# Fitting a nanobody to a charged and oily helix

How can a binder cover oily side chains when charged ones, which are costly to strip of water, lie right beside them? That is the problem posed by this largely helical site on a pyridoxamine 5'-phosphate oxidase N-terminal domain-containing protein from Lactobacillales. All structures and binding outcomes here are computer predictions, not measurements.

Target sequence: MNYSEELEKTFFRISKKGIAVIATSYKDDISIRPVSVVLYDGKIAFQTSTKLLKYQQIKKNPHVALSVDNISIQCIATIKDHPLKEKIFIDLFKNKHKSSFDNYSHMKSNRVIELEPLKIQRWDYIDKEPYIVTLNLKEKTIQKERYQHDLED

Starting nanobody (VHH): QVQLVESGGGLVQAGDSLRLACAASGITFDLYEMGWFRQAPGKEREYIARIGVILGFAYYADSVKGRYTISRDNAKNTAYLQMNSLKPEDTANYYCAARDPLISSVPASSWDYWGQGTQVTVSS

Modelled complex:
């Protein structure tokens, strides 16, 4: 199992889906919601208003998590500029999420949030057996561990 | 209709360079992994290189590693193969191929679309 190949496939699945559920938190306040995403330069990005809870939580705690199908991703968030000033982001976003671009990207309160993935986990079935596949992006490593449980029921 | 059209082949001398292009139509190009294969007379089709969709990681067969570079330009729906330090044993018909990146295995049978090929001949 090759790290680079599995990372590329995982990012392709996220990009093709285009929608991720993001978990944000500050202290005991945890919240989730869907966000429209694009991928570039090894990062996952979306736009949001500075008036929304997810922005306020990210501003105080940049540790976030994403969920897409059987994929979970731990990330560090960076607040960027207005979507129309982030040229790589907006070119991809306009193509992928045209309705959201047309309706919201011009709004003054919007900011781009870039997410740097740190760790990706997938729950895969390989030959009908359950595996947990873990990609560590800092170390550029991949682990495949068979999920084991007692079968004495 | 899906079409992959190779160009840039020709007759060159050993040590020369060539750049092949593969123009794609009839597909959403940025959803496809692109690859290059070659076939010398009397031999089986040989995998050379492939390039991913999102991160653009490139992979090479040992026979060409360090001498060939695969790239893609999604704005032009085109994949490229830069071939440097060409040798007579690189003489072959070169094929471009495309596949869904989620159907991943290495052999030629895993590729969905193929071009007609462009001939590269390297004289000593």

Numbering is sequential along each chain, rather than by an antibody scheme. Substitutions are always in the binder, and each candidate is made from and compared with the reference, the best design so far.

At the start, the binder's CDR2 loop gathers around target E8, with hydrogen bonds involving the backbone at positions 53 to 56. Binder L31 in CDR1 and P101 and L102 in CDR3 lie against target F12.

## CDR2 and the CDR1 edge

Problem. What does G52->F, a ring in place of a CDR2 glycine, do to the starting design?

Solution. Predicted binding is greatly reduced. The glycine only grazes target E8, and with phenylalanine no reliable pose emerges. The ring may be hard to accommodate among its present neighbours.

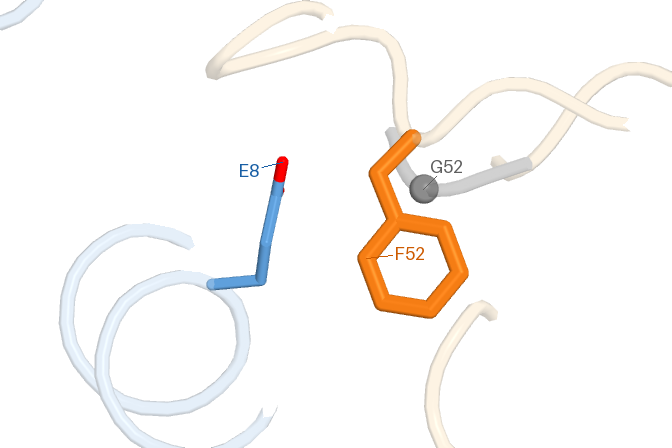
G52->F near target E8, with the old side chain gray, the new one orange and target residues blue, as in all the close-ups. The close-ups each come from a single predicted structure, whose polar contacts are dashed; the discussion ignores those that don't recur across predictions.

Problem. How does the design respond to L31->D in CDR1 with D112->A in CDR3?

Solution. Predicted binding is improved, and this candidate becomes the reference. Position 31 trades packing on target F12 for a salt bridge with target K16, while position 112 has no lasting contact in either form. Pairing an acid with the lysine is a plausible source of the gain, though the substitutions are not tested separately.

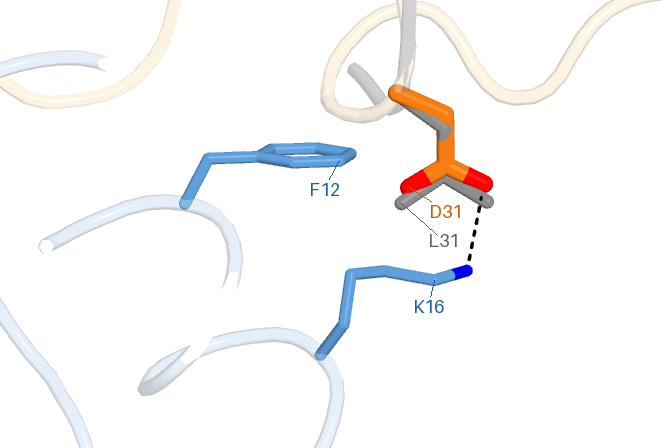
L31->D with target F12 and K16.

Problem. What follows from combining G52->F and F57->Y in CDR2?

Solution. The modelled interaction gets weaker. F52 rests on target E5 and E8, and Y57 keeps target S4 while exchanging L7 for E8. Binder Y59 gains a hydrogen bond to target N2, but binder V53 loses its backbone bond to E8. The added bulk may shift the loop.

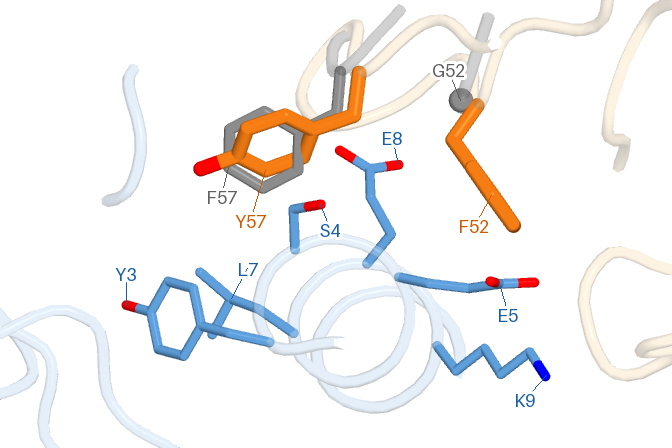
F57->Y and G52->F with target Y3, S4, E5, L7, E8 and K9.

Problem. What happens with D31->L, F57->I and S104->T, one in each CDR?

Solution. This candidate is predicted to bind far worse. L31 returns to target F12, giving up the K16 salt bridge. I57 touches target S4 but no longer L7, and T104 merely leans on target K9, where serine made a hydrogen bond. Binder G56 also loses its backbone bond to target E8. The polar losses may add up, but none can be singled out.

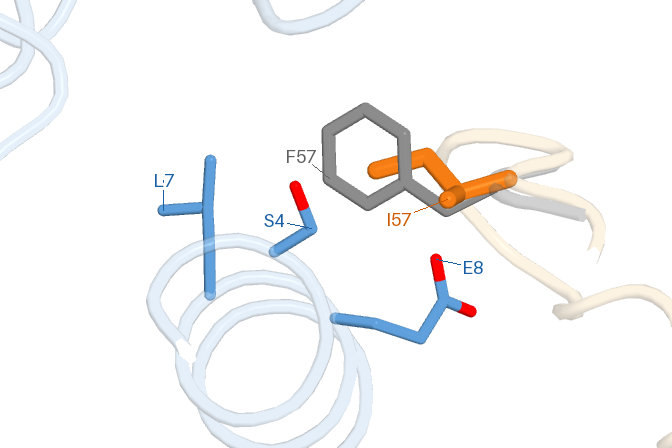
F57->I with target S4, L7 and E8.

Problem. How does G52->F alone fare now that the reference carries D31 and A112?

Solution. It is predicted to destabilize the complex. The ring lies on target E5 and E8, and binder Y59 bonds to target N2. However, the bond from binder V53 to E8 disappears, as does the salt bridge from binder D31 to target K16. In this setting, the new packing seems not to repay the disturbance.

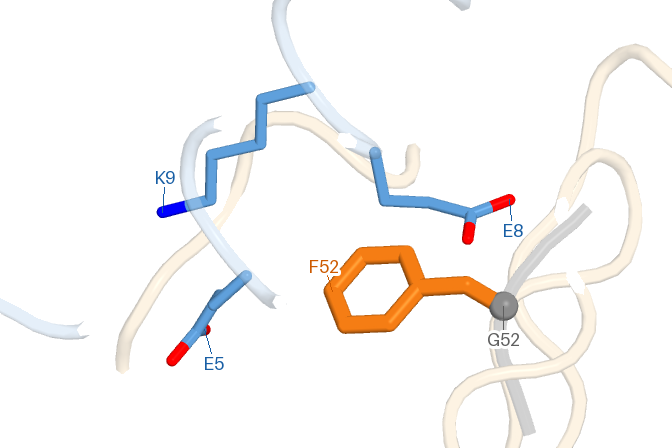
G52->F with target E5, E8 and K9.

## CDR2 and CDR3 around the target's phenylalanines

Problem. What is the effect of G52->D in CDR2 with P101->R and S104->T in CDR3?

Solution. The modelled interaction gets much weaker, and no dependable pose remains. In the reference, P101 sits on target F12 and S104 bonds to target K9. An acid near target E8 could be repelled, and arginine could be a poor substitute for proline's compact ring, but the causes cannot be separated.

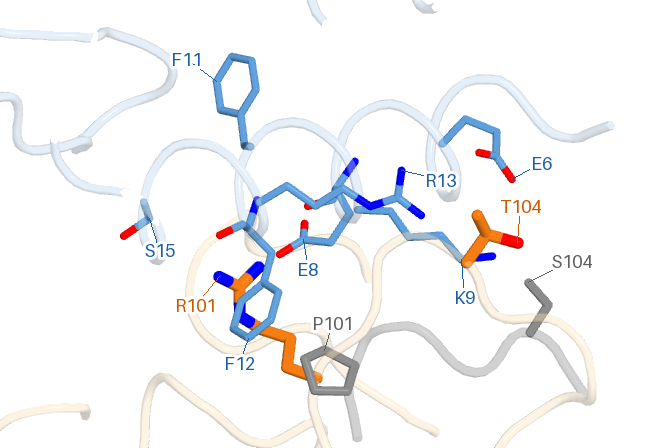
P101->R and S104->T, laid onto the earlier design's pose, with target E6, E8, K9, F11, F12, R13 and S15.

Problem. What comes of I54->T and F57->L, both in CDR2?

Solution. Predicted binding falls sharply, leaving no trustworthy pose. I54 normally fills a nonpolar patch formed by target F11, F12 and L39, while F57 covers target S4 and L7. Smaller, more polar threonine probably suits that patch poorly, although the lost ring may matter too.

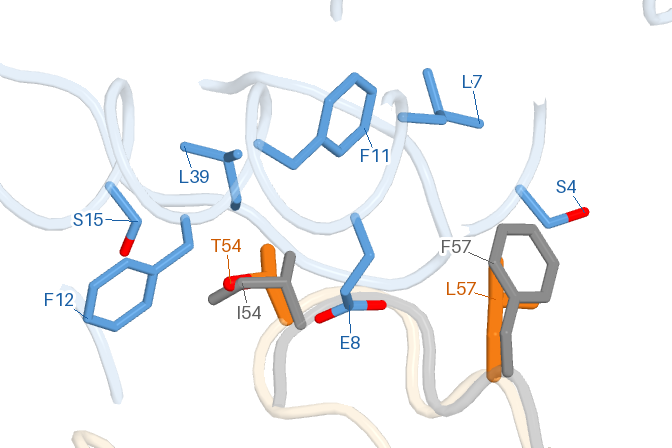
I54->T and F57->L with target S4, L7, E8, F11, F12, S15 and L39.

Problem. And what of I54->D by itself?

Solution. The candidate is predicted to bind worse. Aspartate keeps target F11 and finds a hydrogen bond to target S15, but loses F12, L39 and the backbone bond to E8. Binder V53 picks up contact with F12. A new polar bond apparently cannot replace isoleucine's hydrophobic coverage.

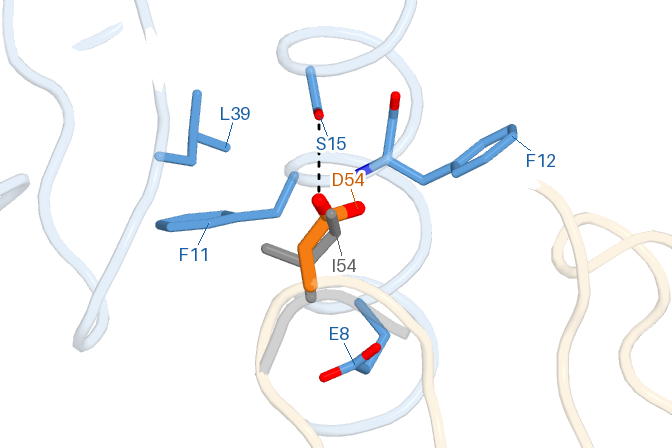
I54->D with target E8, F11, F12, S15 and L39.

## The CDR2 turn

Problem. What do L55->Y and F57->L do together?

Solution. They are predicted to destabilize the complex severely, and the model settles on no convincing pose. L55 normally nestles against target L7, E8 and F11, where tyrosine may be too large. Yet F57->L appears in both this pair and the one with I54->T, so it could contribute to either result.

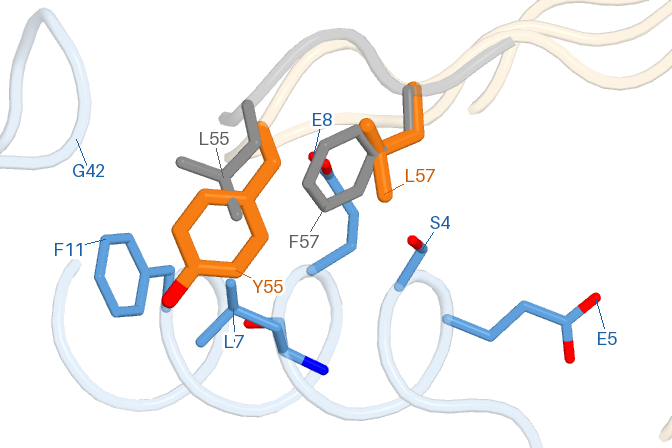
L55->Y and F57->L, laid onto the earlier design's pose, with target S4, E5, L7, E8, F11 and G42.

Problem. How does L55->V fare alongside I103->G in CDR3?

Solution. Predicted binding is reduced. Valine retains all of leucine's partners, while glycine gives up a marginal touch on target K9. Binder F57 gains packing and a backbone bond with target E8, and binder L102 reaches target R13, but binder S104 loses its bond to K9. A looser CDR3 or a less snug valine could be responsible.

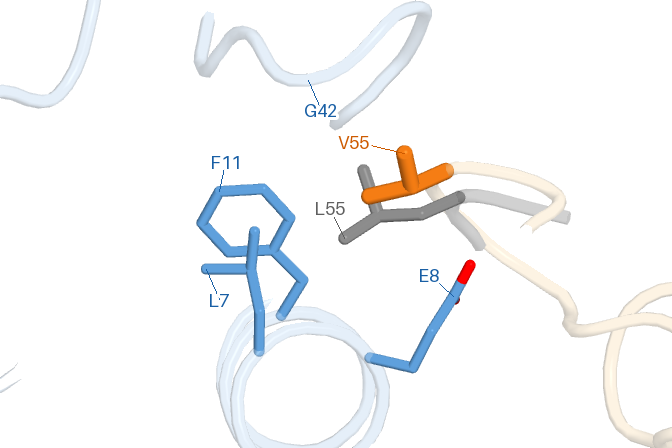
L55->V with target L7, E8, F11 and G42.

Problem. What does one extra carbon do in V53->L?

Solution. The modelled interaction becomes far weaker, with no credible pose. V53 bonds to target E8 through its backbone, which leucine could also do in principle. The result suggests that side-chain length or branching matters for seating this turn.

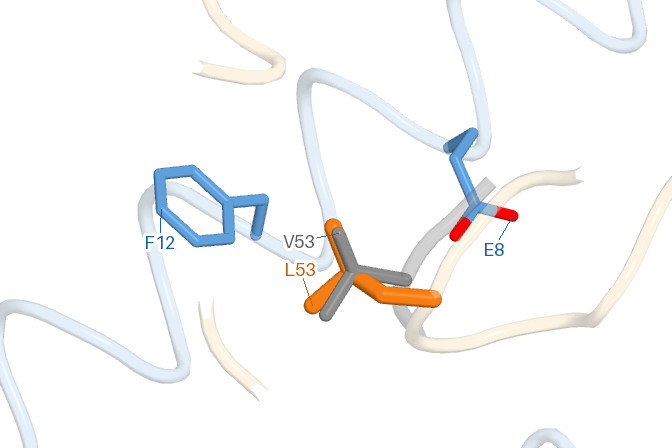
V53->L with target E8 and F12.

## The CDR2 flanks and CDR3

Problem. What happens when G52->F and F57->Y are joined by Y59->V, also in CDR2?

Solution. The trio is predicted to stabilize the complex and becomes the reference. F52 lies across target E5, E8 and K9. Y57 spreads over target N2, S4, E5 and E8, with a hydrogen bond to N2 and a backbone bond to E8, and binder L102 reaches target R13. These gains accompany the loss of Y59's contacts with E5, V53's bond to E8 and D31's salt bridge to target K16.

The earlier candidate with the same two rings differs only at position 59, so Y59->V makes the difference in this setting. Valine has no persistent target contact, and probably helps by leaving the rings room.

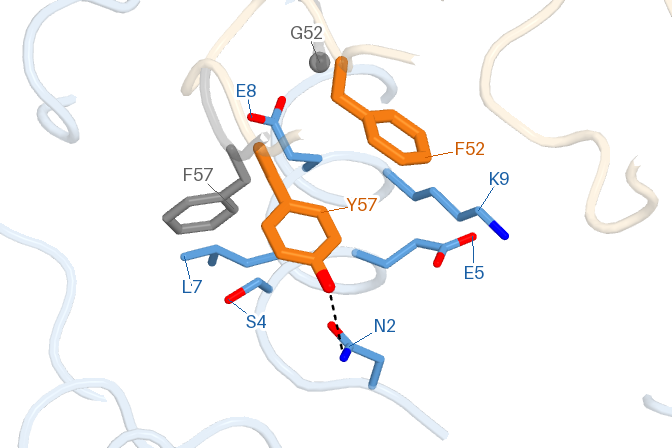
F57->Y and G52->F with target N2, S4, E5, L7, E8 and K9.

Problem. What results from P101->A and L102->F in CDR3?

Solution. Binding is predicted to be much worse, and no reliable pose is found. In the reference both residues touch target F12, with L102 also against K9 and R13. Losing proline's rigidity or crowding in a ring could each spoil that fit.

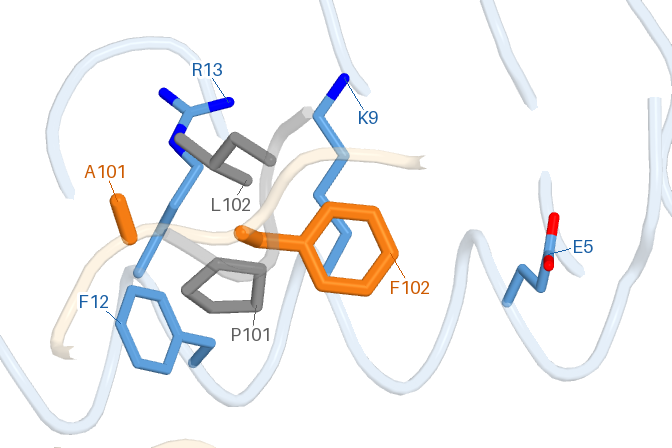
L102->F and P101->A with target E5, K9, F12 and R13.

Problem. What does removing a CDR3 charge through R99->N do?

Solution. The modelled interaction gets stronger, so N99 is carried forward. Neither residue holds a steady contact with the target. Binder V53 gains packing on target F12, while binder Y57 and S104 lose their hydrogen bonds to target N2 and K9, respectively. These contacts do not explain the gain.

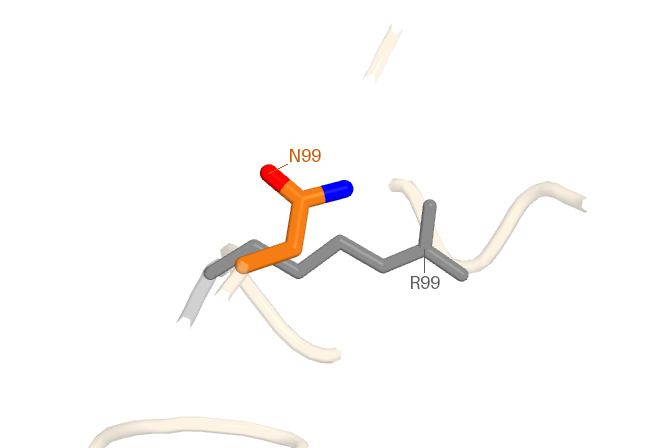
R99->N, with no target residue close enough to be drawn.

Problem. How does the design fare with E33->A in CDR1 and G56->R in CDR2?

Solution. Predicted binding is improved, and both substitutions are kept. Position 33 has no stable target contact before or after, and R56 preserves glycine's backbone bond to target E8. Binder V53 regains its bond to E8 and binder S104 its bond to target K9, while binder R50 loses its salt bridge to target E5. The added positive charge may suit the acidic patch, but R56 forms no salt bridge and neither substitution can take sole credit.

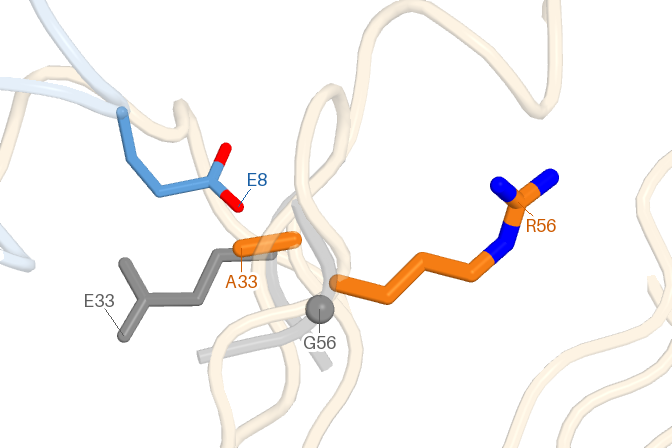
G56->R and E33->A with target E8.

## What the target wants

That last candidate is the best overall, with a confidently modelled interface and far better predicted binding than the start. It carries L31->D, E33->A, G52->F, G56->R, F57->Y, Y59->V, R99->N and D112->A.

Final sequence: QVQLVESGGGLVQAGDSLRLACAASGITFDDYAMGWFRQAPGKEREYIARIFVILRYAVYADSVKGRYTISRDNAKNTAYLQMNSLKPEDTANYYCAANDPLISSVPASSWAYWGQGTQVTVSS

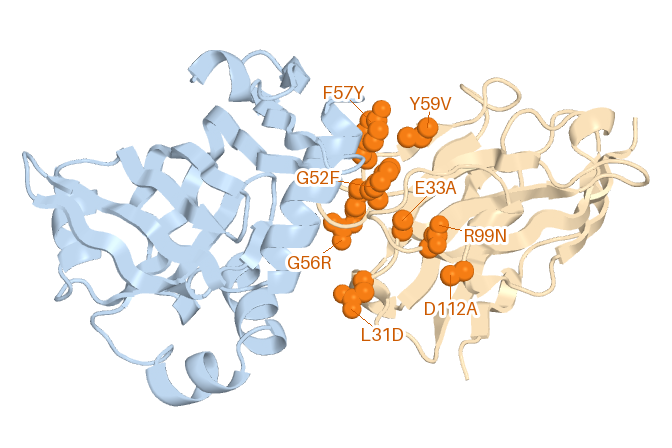
The whole final complex, with the target pale blue, the binder pale orange and side chains that differ from the start as orange spheres.

The predictions favor a CDR2 whose backbone at positions 53 to 57 hydrogen-bonds to target E8, surrounded by well-fitted aliphatic side chains: V53 on target F12, I54 on F11, F12 and L39, and L55 on L7 and F11. Rings at binder positions 52 and 57 cover target E5 and E8, and are favored together when position 59 is valine rather than tyrosine.

In CDR3, the favored design keeps P101 and L102 against target F12, with S104 offering a hydroxyl to target K9. In CDR1, the acid D31 pairs with target K16, a bridge present again in the final model.

The predictions argue against leucine at binder position 53, an acid at 54, and F52 while Y59 remains. Aliphatic replacements at 57 and changes to 55, 101, 102 or 104 also call for caution, though they are tested only in combination.